# Side-chain changes in a minibinder against a DUF4180 domain-containing protein

Target, a DUF4180 domain-containing protein from Oscillospiraceae: MVNIEIKENVAIVRPARPIADSKDALDVIHSVRFQTGRNNMLLERGAFVPEMFDLSTGVVTQVLKAFVDEKMRLAIVGDLYDCYQSSMRDVIFTCNRSNQVSFWETEAEGLAWLNKR

Starting minibinder, 69 residues: SKILDEDEQFELSLLAIQFFGGTNPEAMDILLKAIDEGKSADEIIELVKENDDPESPNSKKYMKIVRSL

Predicted complex (target, then binder):
């Protein structure tokens, strides 16, 4: 079960439990698409297990691959201070240059990016 | 040699950061640049061999994924 709020063409999603792997990501993606028809999703950092933000675990790579493969544009929002102190900084820079996935500190920034299409 | 589509390029960029960013940031930078330039799968494999130990677990994993695309 997922909690979904719609703002314009974006589904703002709060999963019932943290996303920990590609299967969890696919379950959320398919549920949101089925319920809302939206292809733009905003998730808070807290929607993911902490291991998502430790690049050595590989969680971020498999989770983001699921979103890209399913053509679900994703903005992740939350405090990024620790990410900029680690190799996650390069992931954020790579994602934010793309049209597929992005990281922002605030919901407003994430919504603005998703709506720019 | 296979030309990578946008989704494959994105995946390989994340994996380059994951597998090389901590141990060999010079190799990571070379791979990211090559992917951005549209290098083929075979060219990316050769860059791994030229810029990192091809027998390391991370090099082997990266090249295996590139070959599977």

The site on the target was largely helical. It combined nonpolar residues (L55, L64, V68, V91, C95) with polar ones (T61, T94, S98, Q100) and charged ones (K65, K71, D90, R97). The starting binder met it mainly through helix 1, using D7, F10, E11, L14, L15, I17 and Q18, with M28 and D36 contributing from helix 2.

All structures and effects on binding were computed, and none was tested by experiment. Each mutant was built from and compared with the running best, initially the starting design.

## L15Q + Q18W

The binder was changed by L15Q + Q18W, and a large impairment of predicted binding followed. Both original helix 1 residues had engaged target T61, L15 by packing and Q18 by a hydrogen bond, and Q18 had also touched target L55. The new Q15 made no lasting contact, while W18 lay against target T61, Q62 and K65. The binder shifted, and its D7 lost a salt bridge to target K71. The bulky indole may have displaced the helix, but the loss of leucine could also have been responsible. Neither change was kept.

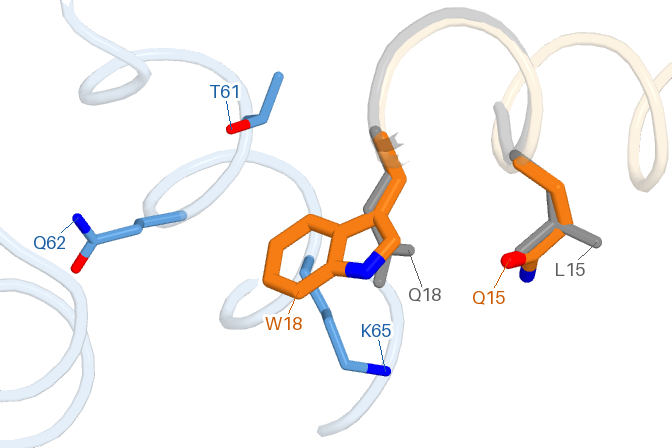
L15Q + Q18W near target T61, Q62 and K65, with the old binder laid onto the new pose, old side chains in gray, new ones in orange and target residues in blue. In every panel, a dashed line is a polar contact in that particular model; only those that persist from model to model count as bonds in the text.

## I44V

Were I44V adopted, the target was expected to be held about equally tightly. Binder position 44 lay in helix 3, where neither isoleucine nor valine made persistent contact with the target, which probably explained why removing one carbon mattered so little. The starting design remained the running best.

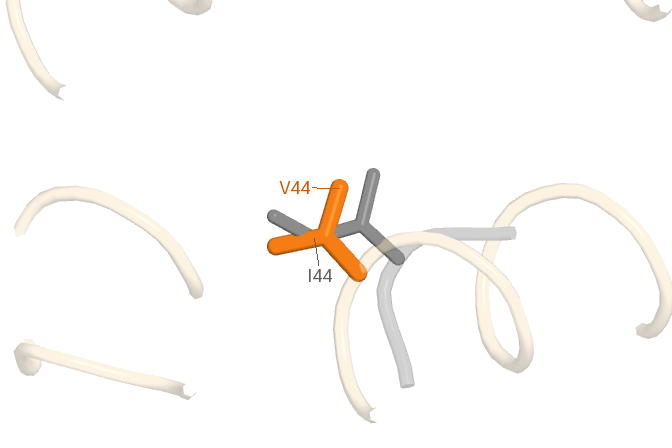
I44V, with no target residue close enough to be drawn.

## L15I + I17W

In the L15I + I17W mutant, predicted recognition of the target was far poorer than in the running best. On helix 1, L15 had rested on target T61, and I17 against target L55, D90 and V91. The mutant could not be placed reliably, so its contacts were unknown. Tryptophan may have been too large for the space that held I17, although branching close to the backbone at position 15 could have contributed. The pair was discarded.

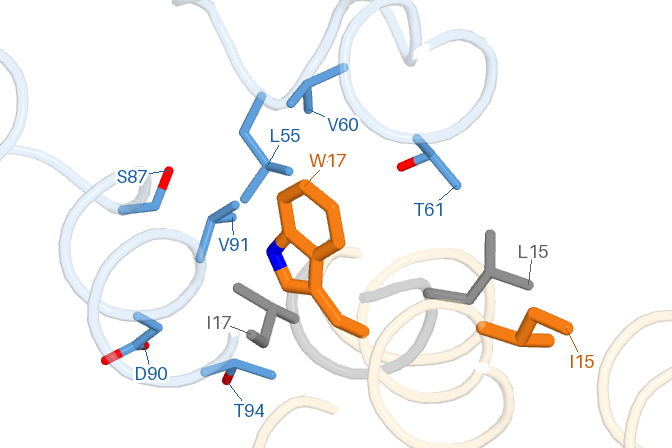
L15I + I17W with target residues including L55, T61, D90 and V91.

## F10L

F10L was predicted to make the binder bind the target better. In helix 1, F10 had contacted target V68, C95, S98 and V101, whereas L10 met target C95, S98 and Q100. Elsewhere, binder E6 gained a backbone hydrogen bond with target Q100, and binder E11 a salt bridge with target K65. Binder L14 exchanged target T61 for V91, and binder M28 drew away from target D90. The smaller, more flexible leucine plausibly let the helix settle more favorably than the ring had. F10L was carried forward.

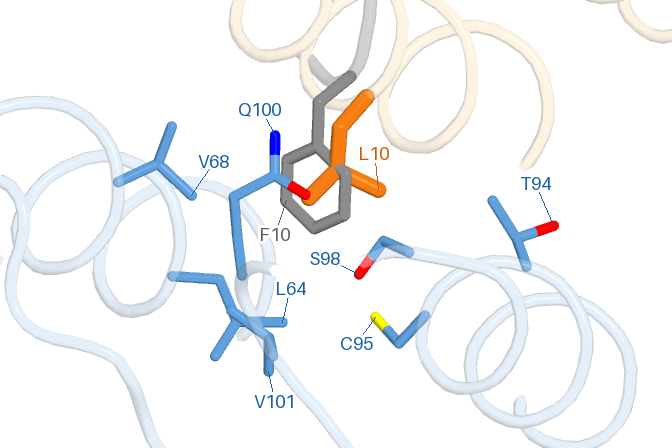
F10L with target residues including V68, C95, S98, Q100 and V101.

## I17L

With the running best as the baseline, I17L kept computed affinity about level. Binder L17 retained the contacts with target D90 and V91 but lost the one with target L55. The position appeared to accept an aliphatic side chain of the same size with different branching. The running best kept I17.

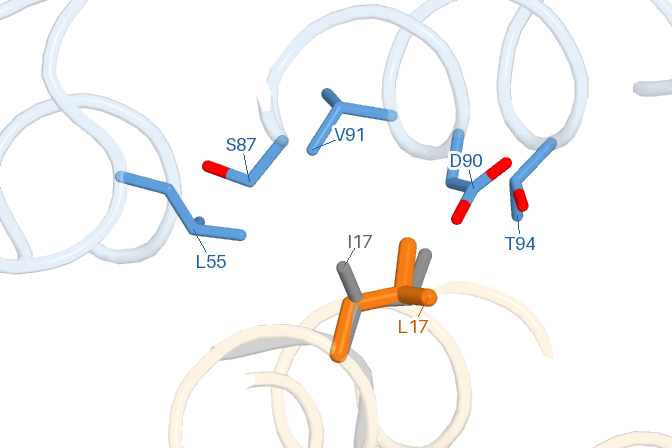
I17L beside target L55, S87, D90, V91 and T94.

## I17H

The change I17H led to a severe impairment of modelled binding. Binder H17 still touched target D90 and V91, lost target L55 and formed a hydrogen bond with target T94. However, binder L14 parted from target V91 and T94, binder L10 parted from target C95, and binder E11 approached the like-charged target D69. Leucine had given up target L55 without evident cost, so the likelier problem was a polar ring beside target V91, for which a hydrogen bond did not compensate. The change was dropped.

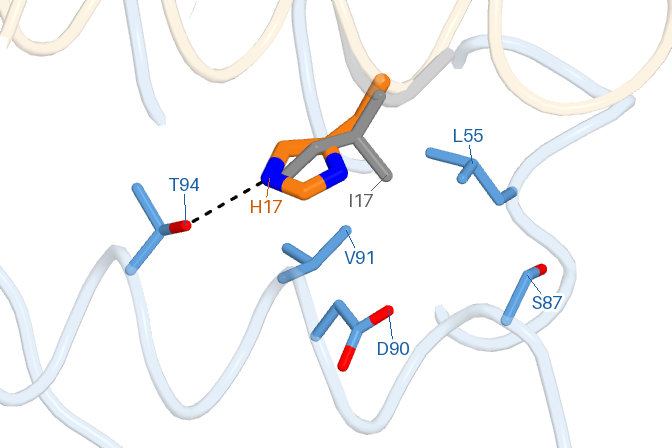
I17H beside target L55, S87, D90, V91 and T94.

## Q18N + D36Q

With Q18N + D36Q, the target was expected to be held much more weakly. Binder Q18 had lain against target L55 and T61 and hydrogen-bonded to the latter, but the shorter N18 scarcely reached either. In helix 2, neutral Q36 still touched target R97 without the salt bridge that D36 had made. Binder L14 also lost target T94 and C95. Shorter reach and lost charge were both plausible causes, and neither change was kept.

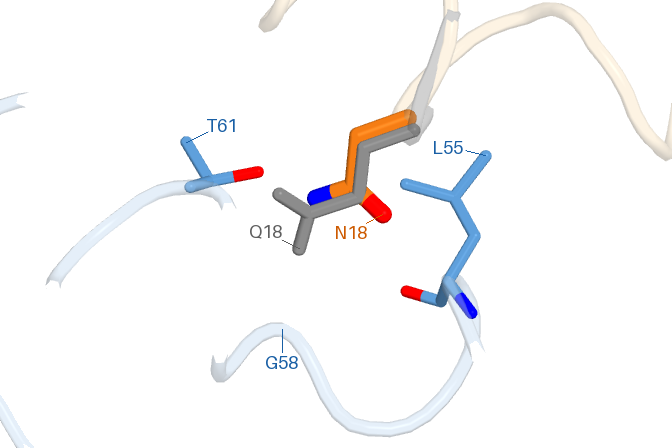
Q18N near target L55, G58 and T61.

## L14V + I17S

In the L14V + I17S mutant, computed recognition of the target was poorer than in the running best. L14, on helix 1, had spanned target L64, V91, T94 and C95, of which V14 retained only V91. Binder S17 merely grazed the former partners of I17. Binder S13 and M28 gained contact with target T94 and D90, respectively, while binder E6 lost its backbone hydrogen bond and binder Q18 its packing against target T61. Shrinking both side chains probably left nonpolar surface less well covered. The pair was set aside.

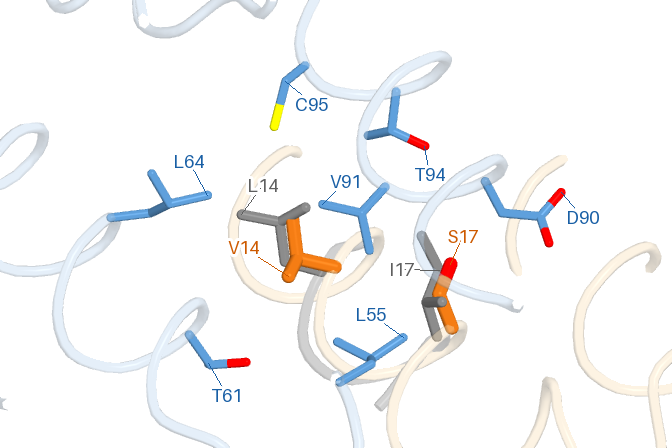
L14V + I17S with target residues including L55, L64, D90, V91 and C95.

## D7W

D7W was predicted to make the binder bind the target far worse. Early in helix 1, D7 had touched target V68, formed a salt bridge with target K71 and hydrogen-bonded to target Q100. W7 lay against the same residues but made neither polar interaction. Binder E6 traded its backbone hydrogen bond for another to target Q100, binder E11 neared the acidic target D69, and binder L14 lost target T94 and C95. Aromatic bulk seemed a poor substitute for a carboxylate paired with lysine, and D7 stayed.

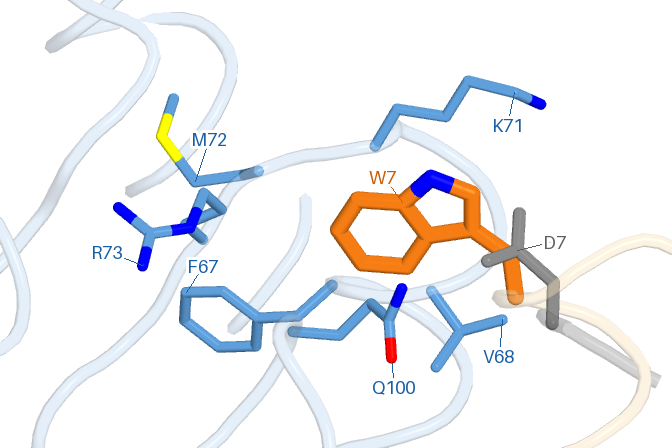
D7W with target residues including V68, K71 and Q100.

## L10F + I17R

Against the running best, L10F + I17R sharply lowered predicted affinity. Binder L10 had contacted target C95, S98 and Q100, and binder I17 target L55, D90 and V91, but no dependable arrangement emerged for the mutant. The first change undid an earlier gain. The second put a long, charged side chain at a partly nonpolar patch, which may have outweighed any attraction to target D90. Neither was retained.

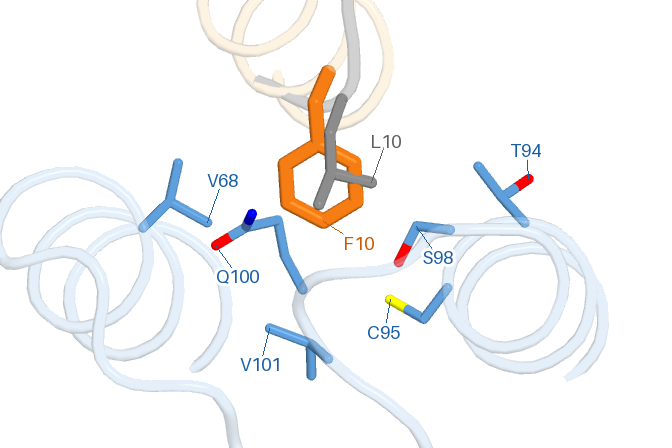
L10F with target residues including V68, C95, S98, Q100 and V101.

## E11Y + S13K

The binder was changed by E11Y + S13K, and an enhancement of predicted binding followed. On helix 1, Y11 stayed against target K65 but gave up the salt bridge made by E11. Binder S13 had hardly reached target T94, whereas K13 packed against it, despite coming near the like-charged target R97. Binder L10 lost target C95. A ring can lie along the hydrocarbon part of a lysine, and a lysine's own chain can cover a threonine, so either change could have supplied the gain. Both joined F10L in the running best.

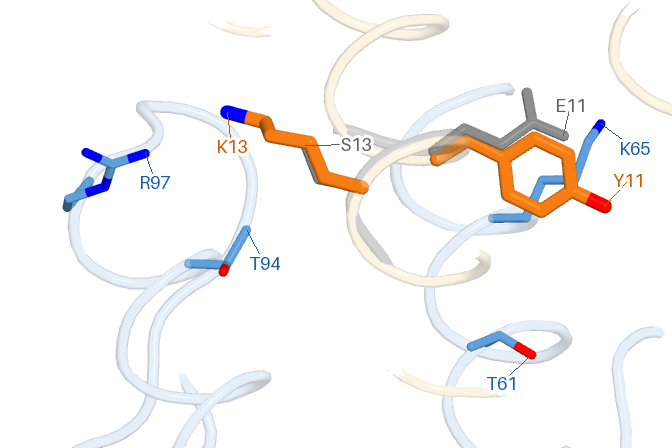
E11Y + S13K near target T61, K65, T94 and R97.

## L14R

Were L14R adopted, the target was expected to be held far more weakly. Binder L14 had sat among target L64, V91, T94 and C95, and with arginine there the binder had no well-defined position on the target. Burying a larger, charged group in this mostly nonpolar patch was the probable obstacle. The running best kept L14.

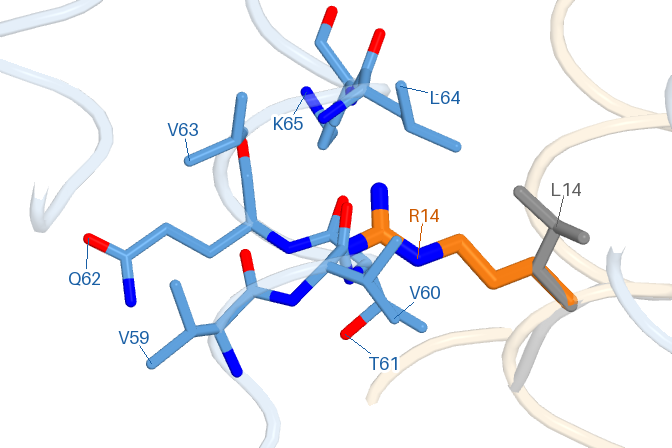
L14R laid onto the earlier design's pose, with target residues including T61, L64 and K65.

## Y11Q + I17K

In the Y11Q + I17K mutant, modelled recognition of the target was much poorer than in the running best. Binder Y11 had leaned on target K65, and binder I17 on target L55, D90 and V91. The new complex was too uncertain for contacts to be assigned. Loss of the ring, a charge beside target V91, or both could have been at fault, and the pair was discarded.

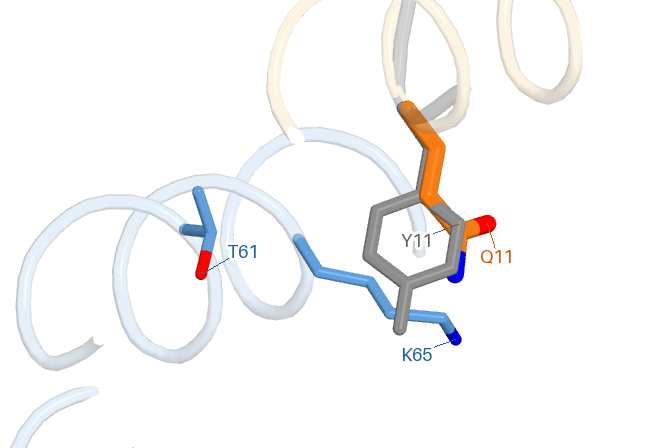
Y11Q laid onto the earlier design's pose, near target T61 and K65.

## E6T + D7F

E6T + D7F made the binder, by prediction, bind the target far worse. Position 6 of helix 1 only brushed target Q100, whether as glutamate or threonine. Binder F7 touched target V68, K71 and Q100 but lacked the salt bridge and hydrogen bond of D7. The resemblance to D7W pointed to the missing aspartate, although a contribution from E6T was not excluded. Neither change was kept.

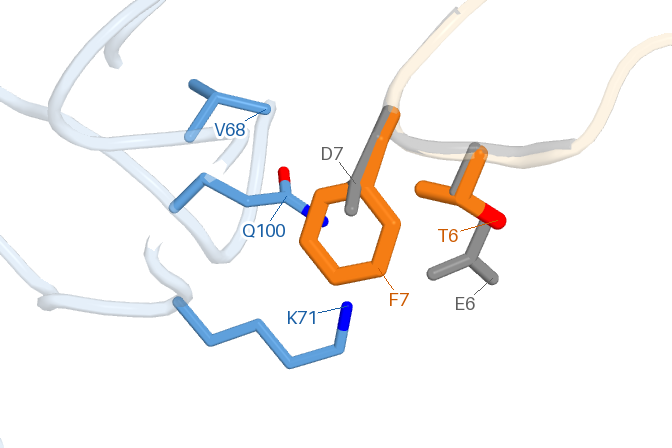
E6T + D7F near target V68, K71 and Q100.

## I17K + D36L

Relative to the running best, I17K + D36L greatly lowered computed affinity. Binder K17 contacted target D90, V91 and T94, leaving target L55 and forming no salt bridge with D90. In helix 2, L36 lost the ion pair with target R97 and found no other stable partner. Packing of binder L14 against target L64, and of binder Q18 against target T61, also lapsed. Adding an unpaired charge and removing a paired one may both have been costly. The running best was unchanged.

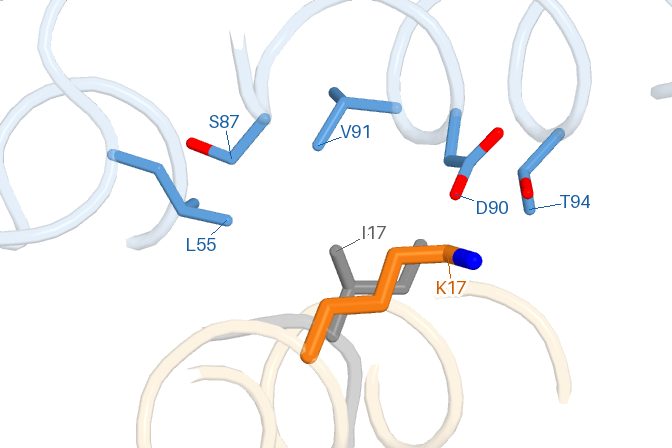
I17K beside target L55, S87, D90, V91 and T94.

## Q18F

The change Q18F had little net effect on predicted binding. Binder F18 gave up target T61, hydrogen bond included, and lay against target L55, S56 and G58. Binder M28 gained contact with target D90, while binder L14 lost target V91, T94 and C95. The new packing may have offset these losses, and the result cautioned against blaming other outcomes on lost L14 contacts alone. Q18 was retained.

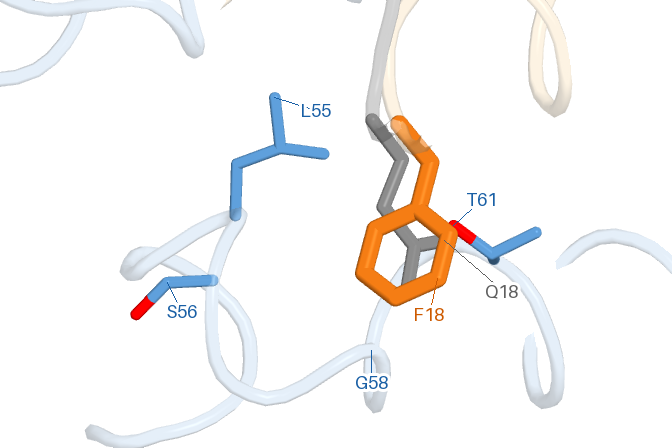
Q18F near target L55, S56, G58 and T61.

## Y11E + M28H

With Y11E + M28H, the target was expected to be held more weakly. Binder E11 touched target K65, as Y11 had, and restored the salt bridge. In helix 2, both M28 and H28 made only glancing contact with target D90. The contacts did not explain the decline. It was consistent with a preference for tyrosine at binder position 11, but an effect of histidine could not be ruled out. The pair was not adopted.

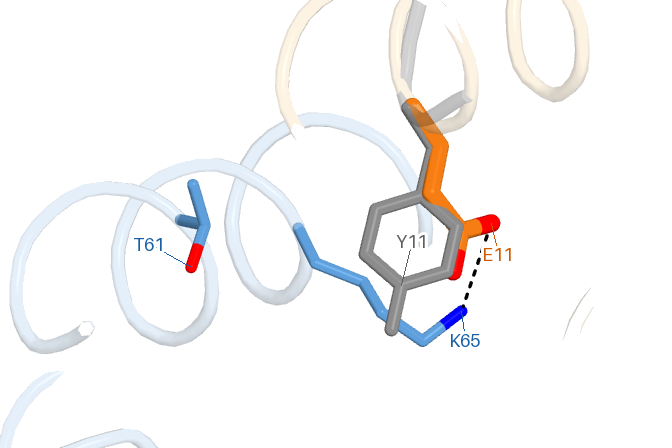
Y11E near target T61 and K65.

## F10L + E11Y + S13K

The best design overall carried F10L + E11Y + S13K. It was predicted to bind far better than the starting design, and its interface was modelled with confidence.

Final sequence: SKILDEDEQLYLKLLAIQFFGGTNPEAMDILLKAIDEGKSADEIIELVKENDDPESPNSKKYMKIVRSL

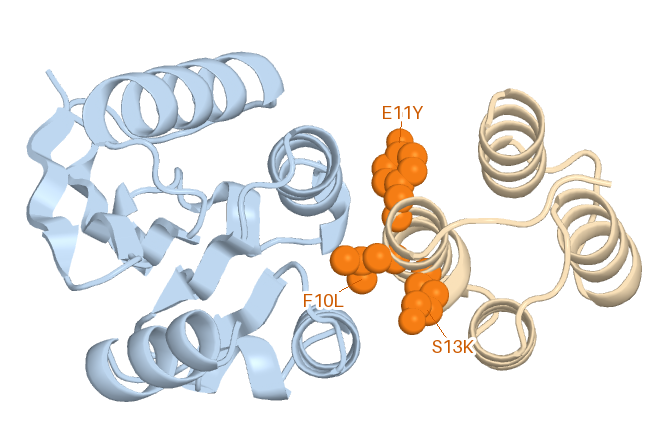
The whole final complex, with the target in pale blue, the binder in pale orange and the side chains changed by F10L + E11Y + S13K as orange spheres.

The predictions favored a binder whose helix 1 presented medium-sized aliphatic side chains: leucine at position 14 against target L64, V91, T94 and C95, isoleucine or leucine at 17 against target D90 and V91, and leucine over phenylalanine at 10. Around these, they favored aspartate at binder position 7 to engage target K71 and Q100. On the evidence of paired changes only, they also favored binder Y11 and K13 against target K65 and T94, and keeping binder L15 at target T61 and binder D36 at target R97. Binder position 18 accepted either glutamine or phenylalanine.

The predictions argued against aromatic residues at binder position 7, arginine at 14 and histidine at 17. Mutants with valine at 14, with serine, tryptophan or a positive charge at 17, or with asparagine or tryptophan at 18 also fared poorly, although each carried a second change. A new hydrogen bond or salt bridge did not guarantee better predicted binding, and the favored designs combined well-fitted nonpolar packing with acidic partners for target K71 and R97.